The target is an antibiotic biosynthesis monooxygenase from Phnomibacter, or possibly one domain of it. Its binding site is a mostly helical surface that mixes polar, charged and hydrophobic side chains. The binder is a 112-residue nanobody. All structures and binding effects described here are computed predictions, not measurements.

Target sequence: MQPLTRVVKLTLMPEHIEAFRQIFQEHKQHIAAFEGCLELNAYQDNQEPHVFFTISRWSHTQALDNYRYSEFFKLLWSRVKPMFAAKAVAHSMTVV

Starting nanobody: EVQLVESGGGLVQAGGSLRLSCVASGITVSTSYIAWYRQPPGNERDWVATIFKSTLMYADSVKGRFTVSRDNAKNTLYLQMNSLEPEDTATYYCWDLKKDIWGQGTLVTVSS

Here is the predicted structure of the unmutated complex.
């Protein structure tokens, strides 16, 4: 099984920046506790504070899929998706 | 009208045990995604444990010491806390993911 890195760019409506930060902070340990999650961080763009990137590393593709298709992800995503000013953009990548 | 009410907190010496309860109304614990969180004094809330259907998950800091369970007939969640340490001192909350509802919390103080 091959490890992978998942990057997600989130573009928020400005009035939701702080709410999103709090939601991520409160739940990041929970996300990281999914089996196969090796690392998880969120980053705010220094020049565009409404833009965030989440970067996570997973032991293999099924581990990421178990999280992405979980009831936890589905319900939490329904809370955050209305905060977006643009569609989330995601990439799953392998180190070269 | 969803409510979560925590109880069972108190003062306990290091190495001791406590069992917390979270009584739910307006939701059914057997089909709900519910988690325990704690907020140490002056700090942010930290995730502790989750129960959803047959899935149990625990924060690394409590694995082997804490056990989450539920009693569907009483619509209640429990957090059994063993081998308590002063670092476990916090207000403990239960939280429902779908409704984004928190209880009022129950204070646990672990003295050395």
């Amino acid at each position: 099984m091959q490890p992978l890195t998942r990057v997600v760019k989130l573009t928020l409506m400005p009035e939701h920046i702080e709410a999103f930060r709090q939601i991520f902070q409160e739940h990041k340990q929970h996300i990281a506790a999914f089996e196969g999650c090796l690392e998880l961080n969120a980053y705010q763009d220094n020049q565009e504070p409404h833009v965030f990137f989440t970067i996570s590393r997973w032991s293999h593709t099924q581990a990421l899929d178990n999280y992405r298709y979980s009831e936890f992800f589905k319900l939490l995503w329904s809370r955050v998706k209305p905060m977006f000013a643009a569609k989330a953009v995601a990439h799953s990548m392998t180190v070269v | 009208e969803v409510q979560l009410v925590e109880s069972g907190g108190g003062l306990v010496q290091a190495g001791g045990s406590l069992r917390l309860s979270c009584v739910a109304s307006g939701i059914t614990v057997s089909t709900s995604y519910i988690a325990w969180y704690r907020q140490p004094p002056g700090n942010e809330r930290d995730w502790v444990a989750t129960i959803f259907k047959s899935t149990l998950m625990y924060a690394d800091s409590v694995k082997g010491r804490f056990t989450v369970s539920r009693d569907n007939a009483k619509n209640t969640l429990y957090l059994q806390m063993n081998s308590l340490e002063p670092e476990d001192t916090a207000t403990y909350y239960c939280w429902d993911l779908k409704k984004d509802i928190w209880g009022q919390g129950t204070l646990v103080t672990v003295s050395s």

Residues are numbered sequentially along each chain, without an antibody numbering scheme. In the starting model, binder Tyr33 and Thr50 hydrogen-bond to target His30, while binder Trp47 and Met57 lie against it. In CDR3, the binder's third variable loop, Leu97 meets target Phe72 and Leu75, and Asp100 forms a salt bridge with target Arg79. Each candidate is built from, and compared with, the best design so far, called the parent sequence.

Is the Y33F, M57Q candidate affinity-enhancing, affinity-reducing, or neutral?

Result: Affinity-reducing, by prediction. Y33F, in CDR1, keeps the ring that lies against target His30 and Phe72 but removes its hydrogen-bonding hydroxyl. M57Q, in CDR2, puts a polar amide where methionine touches target His30, Ala33 and Phe34. The candidate has no reliable placement on the target, and either change could be responsible.

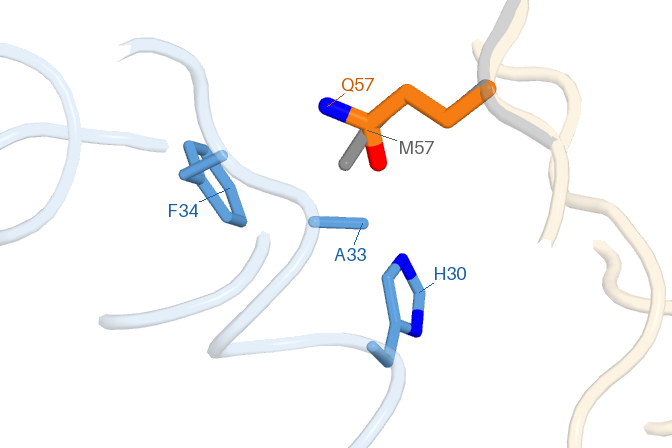
M57Q is overlaid on the parent pose near target His30, Ala33 and Phe34, with the old side chain gray, the new one orange and target residues blue. Here and below, any dashes link polar atoms that lie close in one sampled model; the text goes by what most predictions agree on, which may be fewer bonds.

Do Y33M, T50A and L97I reduce the binder's affinity?

Result: Yes, they reduce predicted affinity, and the docking becomes uncertain. Methionine and alanine lack the hydroxyls that binder Tyr33 and Thr50 offer target His30, while isoleucine reshapes the side chain facing target Phe72 and Leu75. Losing both hydrogen bonds is one plausible cause.

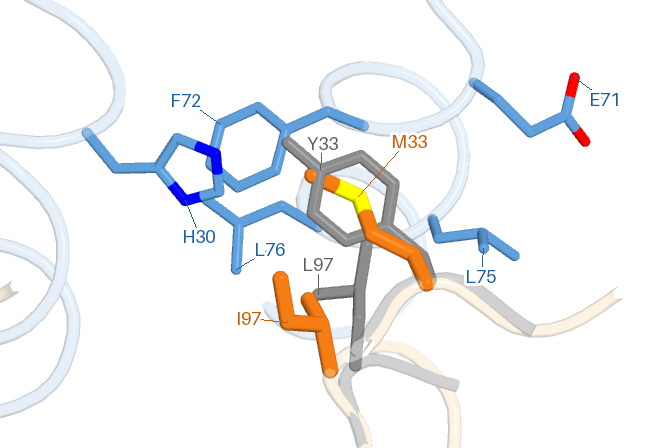
Y33M and L97I are overlaid on the parent pose near target His30, Phe72 and Leu75.

Do Y33F, L97R and D100E improve binding, or are they a liability?

Result: They are a predicted liability. Besides removing the binder's Tyr33 hydroxyl, they place a charge beside hydrophobic target Phe72 and Leu75 and lengthen the acid that pairs with target Arg79. No dependable complex emerges to show which matters most.

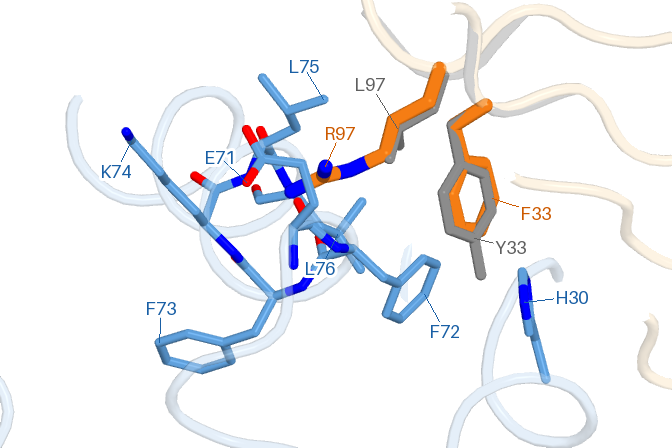
L97R and Y33F are overlaid on the parent pose near target His30, Glu71, Phe72 and Leu75.

If L97Y and D100V were made, would binding suffer?

Result: Yes, binding is expected to suffer. Tyrosine needs more room than leucine beside target Phe72, and valine cannot form the salt bridge to target Arg79. With the bound arrangement unresolved, crowding and lost charge pairing remain inferences.

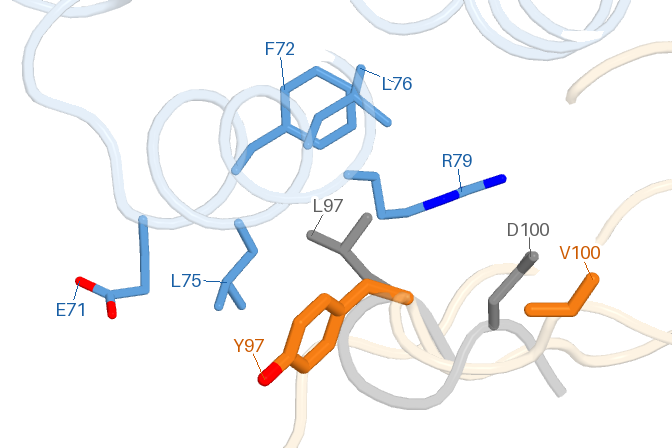
L97Y and D100V are overlaid on the parent pose near target Phe72, Leu75 and Arg79.

How would you classify Y33I with L97I: affinity-enhancing, affinity-reducing, or neutral?

Result: Affinity-reducing in the model, which cannot place this candidate with confidence. At binder position 33, isoleucine offers neither the flat ring nor the hydroxyl that meets target His30. L97I is chemically milder, but its share cannot be separated here.

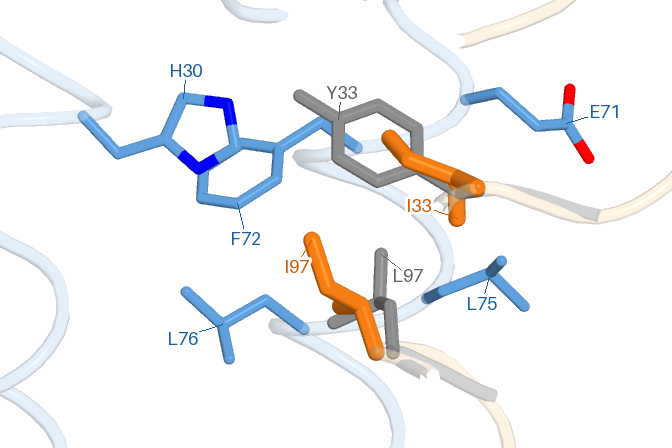
L97I and Y33I are overlaid on the parent pose near target His30, Phe72 and Leu75.

Does combining Y33M, T50N and F52M reduce affinity?

Result: Yes, computed affinity falls. The binder gives up aromatic rings that touch target His30, Phe72 and Glu71. Asparagine can still hydrogen-bond, though its reach differs from that of binder Thr50. Flexible methionines may fit less snugly than the rings, but no trustworthy structure confirms this.

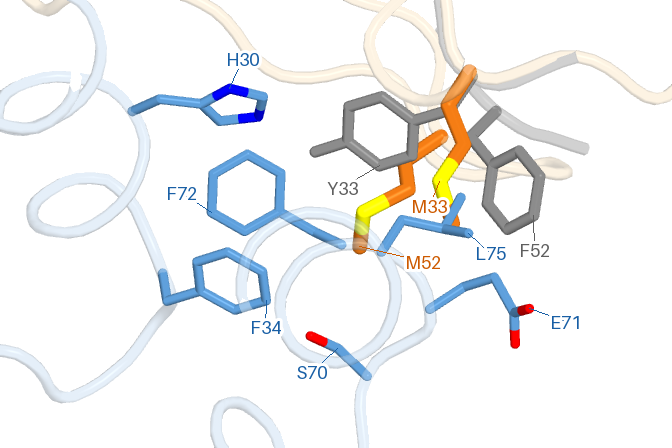
Y33M and F52M are overlaid on the parent pose near target His30, Glu71 and Phe72.

Does L97V with D100Q improve binding, or is the pair a liability?

Result: It is a liability in the prediction, leaving the binding geometry unsettled. Valine may be too short to reach target Phe72 and Leu75 as leucine does. Glutamine stays polar but has no negative charge for target Arg79.

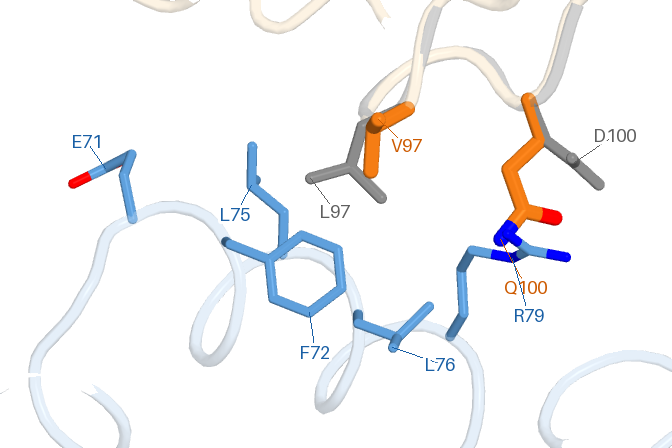
L97V and D100Q are overlaid on the parent pose near target Phe72, Leu75 and Arg79.

Would binding suffer with T50D and L97R?

Result: Yes, modelled binding suffers, and no convincing docking is found. Charges replace the threonine bonded to target His30 and the leucine against target Phe72 and Leu75. Stripping water from charged groups is costly without a well-placed partner, which may explain the loss.

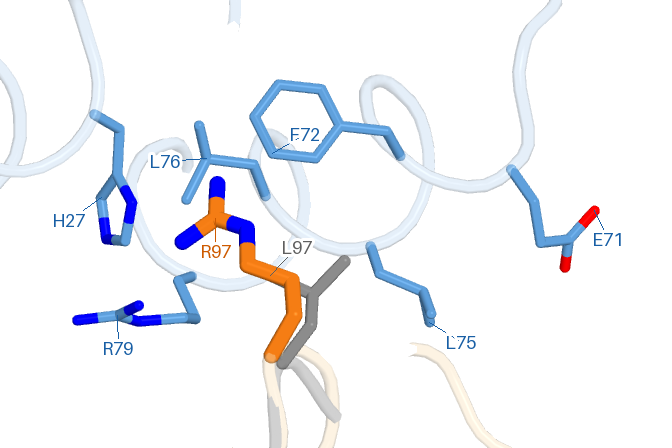
L97R is overlaid on the parent pose near target Glu71, Phe72, Leu75 and Arg79.

Is the L97F, D100F candidate affinity-enhancing, affinity-reducing, or neutral?

Result: Affinity-reducing, as computed. Phenylalanine keeps binder position 97 hydrophobic but may be too bulky beside target Phe72 and Leu75. At position 100 it removes the charge that pairs with target Arg79. The modelled complex is too uncertain to separate these explanations.

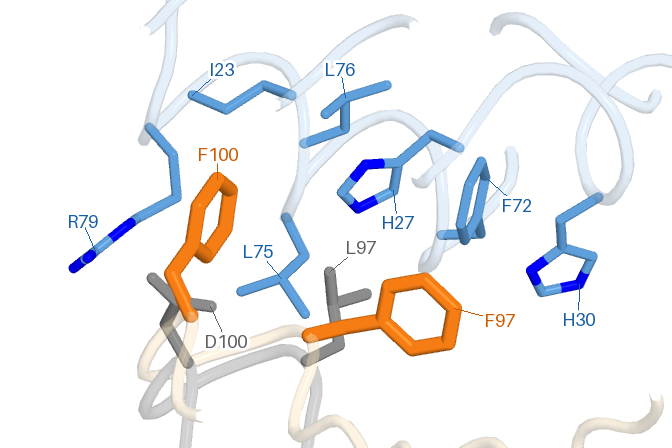
L97F and D100F are shown near target His27, Phe72, Leu75 and Arg79.

Do M57R, A59L and K98G reduce the binder's affinity?

Result: No, they raise predicted affinity, and this candidate becomes the parent sequence. In CDR2, Arg57 keeps methionine's contacts with target Ala33 and Phe34 but lets go of His30. Binder Leu59 reaches target Gln29, where alanine has no steady contact. Binder Gly98 gives up lysine's glancing touch on target Leu75.

Elsewhere, binder Tyr37 settles against target His27 and gains a hydrogen bond to His30, and binder Trp95 meets target Phe72. Binder Thr50 sits less closely against target His30. Leucine's extra reach plausibly helps, but the gain belongs to the three changes together.

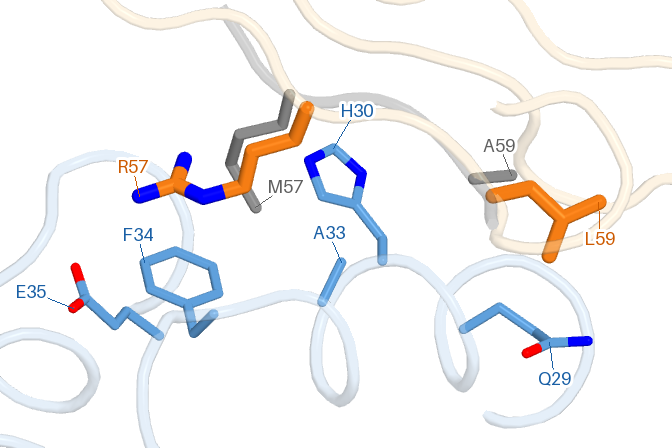
M57R and A59L are shown near target Gln29, His30, Ala33, Phe34 and Glu35.

Do A35L and R57V improve binding, or are they a liability?

Result: They are expected to be a liability. Binder Ala35, in CDR1, only grazes target His30, and leucine may not fit there. Valine may fall short of target Ala33 and Phe34, which arginine reaches. Without a settled complex, both remain possibilities.

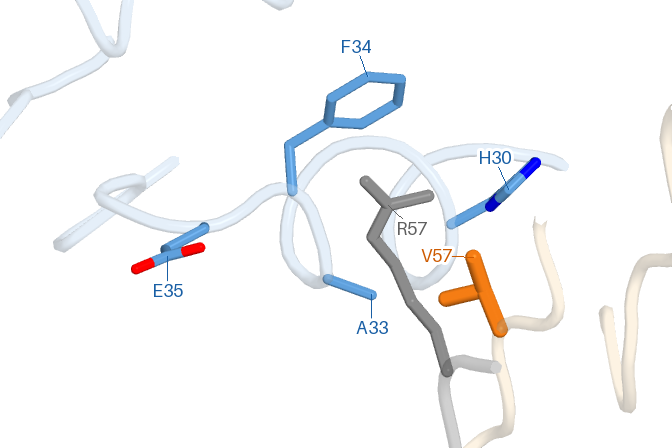
R57V is shown near target His30, Ala33, Phe34 and Glu35.

If F52N and L97I were made, would binding suffer?

Result: No, predicted binding improves greatly, and both changes enter the parent sequence. Binder position 52 has no lasting target contact in either the previous parent or this candidate. Binder Ile97 rests on target Phe72 alone, whereas leucine also touches Glu71 and Leu75.

Binder Arg57 gains a hydrogen bond to the backbone of target Ala33. Binder Tyr33 leaves target His30 for Glu71, and binder Glu44 shifts from target Gln25 to Gln22. These exchanges do not readily explain so large a gain. L97I also appears in two earlier losing candidates, both lacking binder Tyr33, so the accompanying changes seem to matter.

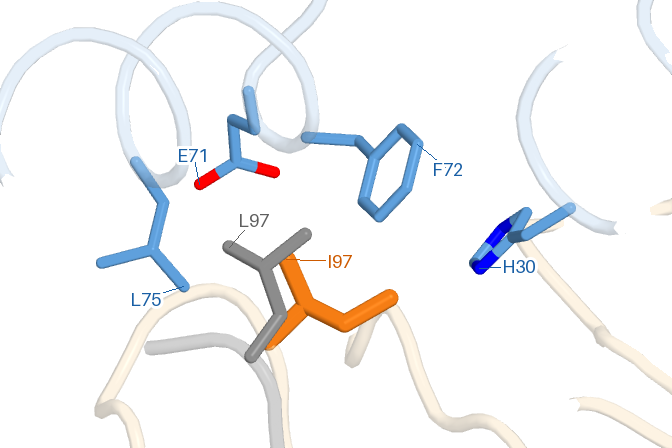
L97I is shown near target His30, Glu71, Phe72 and Leu75.

Is the combination of R57E, G98F and D100E affinity-enhancing, affinity-reducing, or neutral?

Result: Strongly affinity-reducing in the prediction, with no reliable bound position. In the parent sequence, Arg57 bonds to the backbone of target Ala33 and forms a salt bridge with target Glu35, which glutamate would probably repel. Phenylalanine adds bulk where glycine skims target Glu71, and the longer acid at position 100 may align poorly with target Arg79.

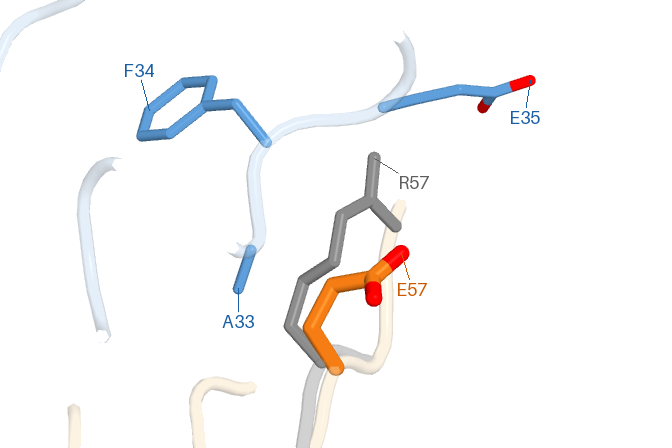
R57E is overlaid on the parent pose near target Ala33, Phe34 and Glu35.

Do T50V and D100Y reduce affinity?

Result: Yes, computed affinity drops sharply. Valine resembles threonine in shape but cannot hydrogen-bond to target His30. Tyrosine replaces the small acid that touches target Leu75 and pairs with Arg79. Either loss could explain why the binder no longer has a clear placement.

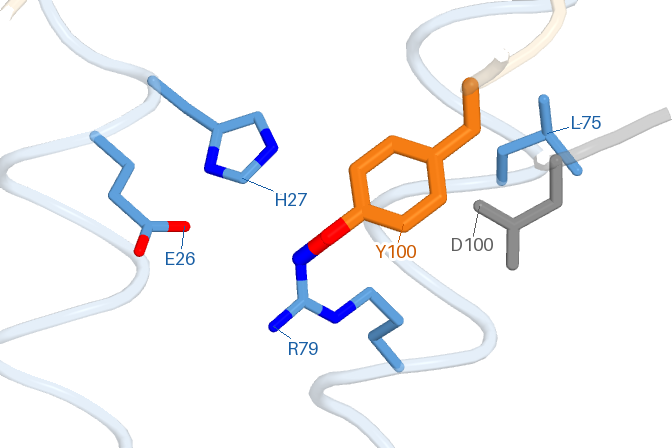
D100Y is shown near target Glu26, His27, Leu75 and Arg79.

Does L59Y with D100F improve binding, or is the pair a liability?

Result: It is a large predicted liability. Tyrosine may crowd target Gln29, where leucine fits, and phenylalanine again removes the salt bridge to target Arg79. The complex is too poorly defined to assign blame.

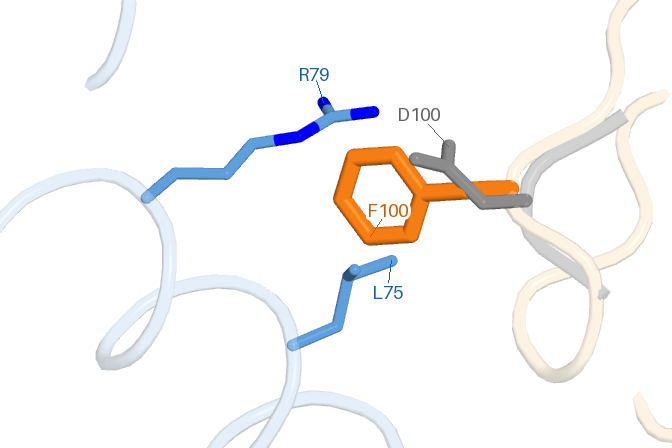
D100F is overlaid on the parent pose near target Leu75 and Arg79.

Would binding suffer with T31N and S32R?

Result: No, modelled binding improves, and this candidate becomes the parent sequence. Neither CDR1 position touches the target consistently, before or after. However, neighboring binder Tyr33 leaves target Glu71 and recovers its contact and hydrogen bond with His30, while binder Ile97 reaches target Glu71. Binder Thr50 loses its bond to target His30, and binder Glu44 leaves target Gln22. The benefit may be indirect, through the shape of the loop.

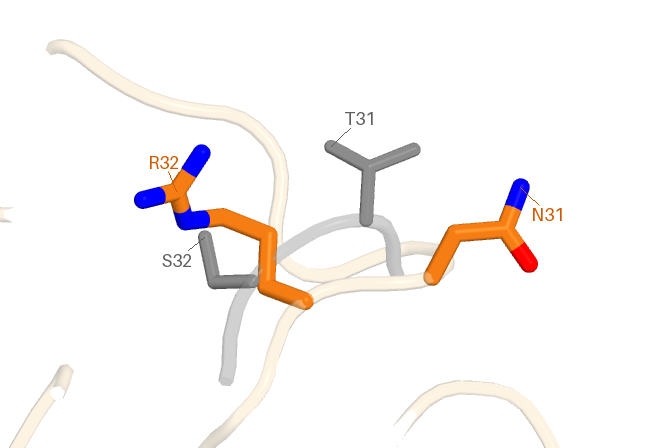
T31N and S32R are shown, with no target residue close enough to be drawn.

This last candidate is the best overall. It carries T31N, S32R, F52N, M57R, A59L, L97I and K98G, has a confidently modelled interface, and is predicted to bind far better than the starting nanobody.

Final nanobody: EVQLVESGGGLVQAGGSLRLSCVASGITVSNRYIAWYRQPPGNERDWVATINKSTLRYLDSVKGRFTVSRDNAKNTLYLQMNSLEPEDTATYYCWDIGKDIWGQGTLVTVSS

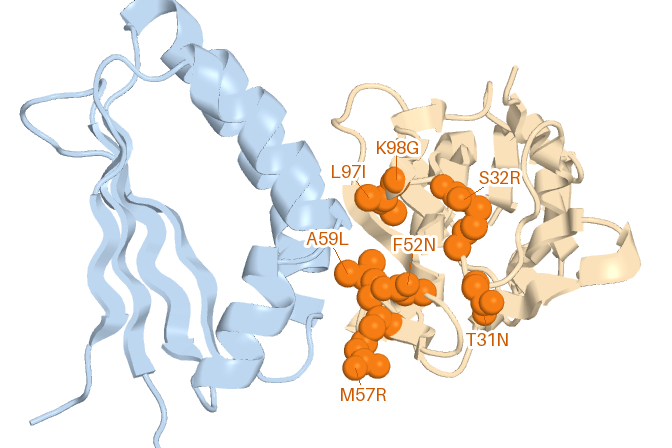
The final complex shows the target in pale blue and the binder in pale orange, with side chains that differ from the start as orange spheres.

The predictions favor an aromatic center, with binder Tyr33, Tyr37, Trp47 and Trp95 covering target His27, His30 and Phe72, and both tyrosines hydrogen-bonding to His30. Beside it they favor medium-sized aliphatic side chains: binder Ile97 against target Phe72, and binder Leu59 against target Gln29. Complementary charges complete the interface, pairing binder Arg45, Arg57 and Asp100 with target Glu26, Glu35 and Arg79, respectively. Loop positions that make no direct contact are also worth varying.

The predictions disfavor replacing binder Tyr33, Thr50 or Asp100, putting an aromatic ring, arginine or valine at position 97, and exchanging Arg57 for an acid or a short side chain. Every candidate combines changes, so these are patterns rather than isolated effects, but they point toward keeping the aromatic center and the charge pairs intact.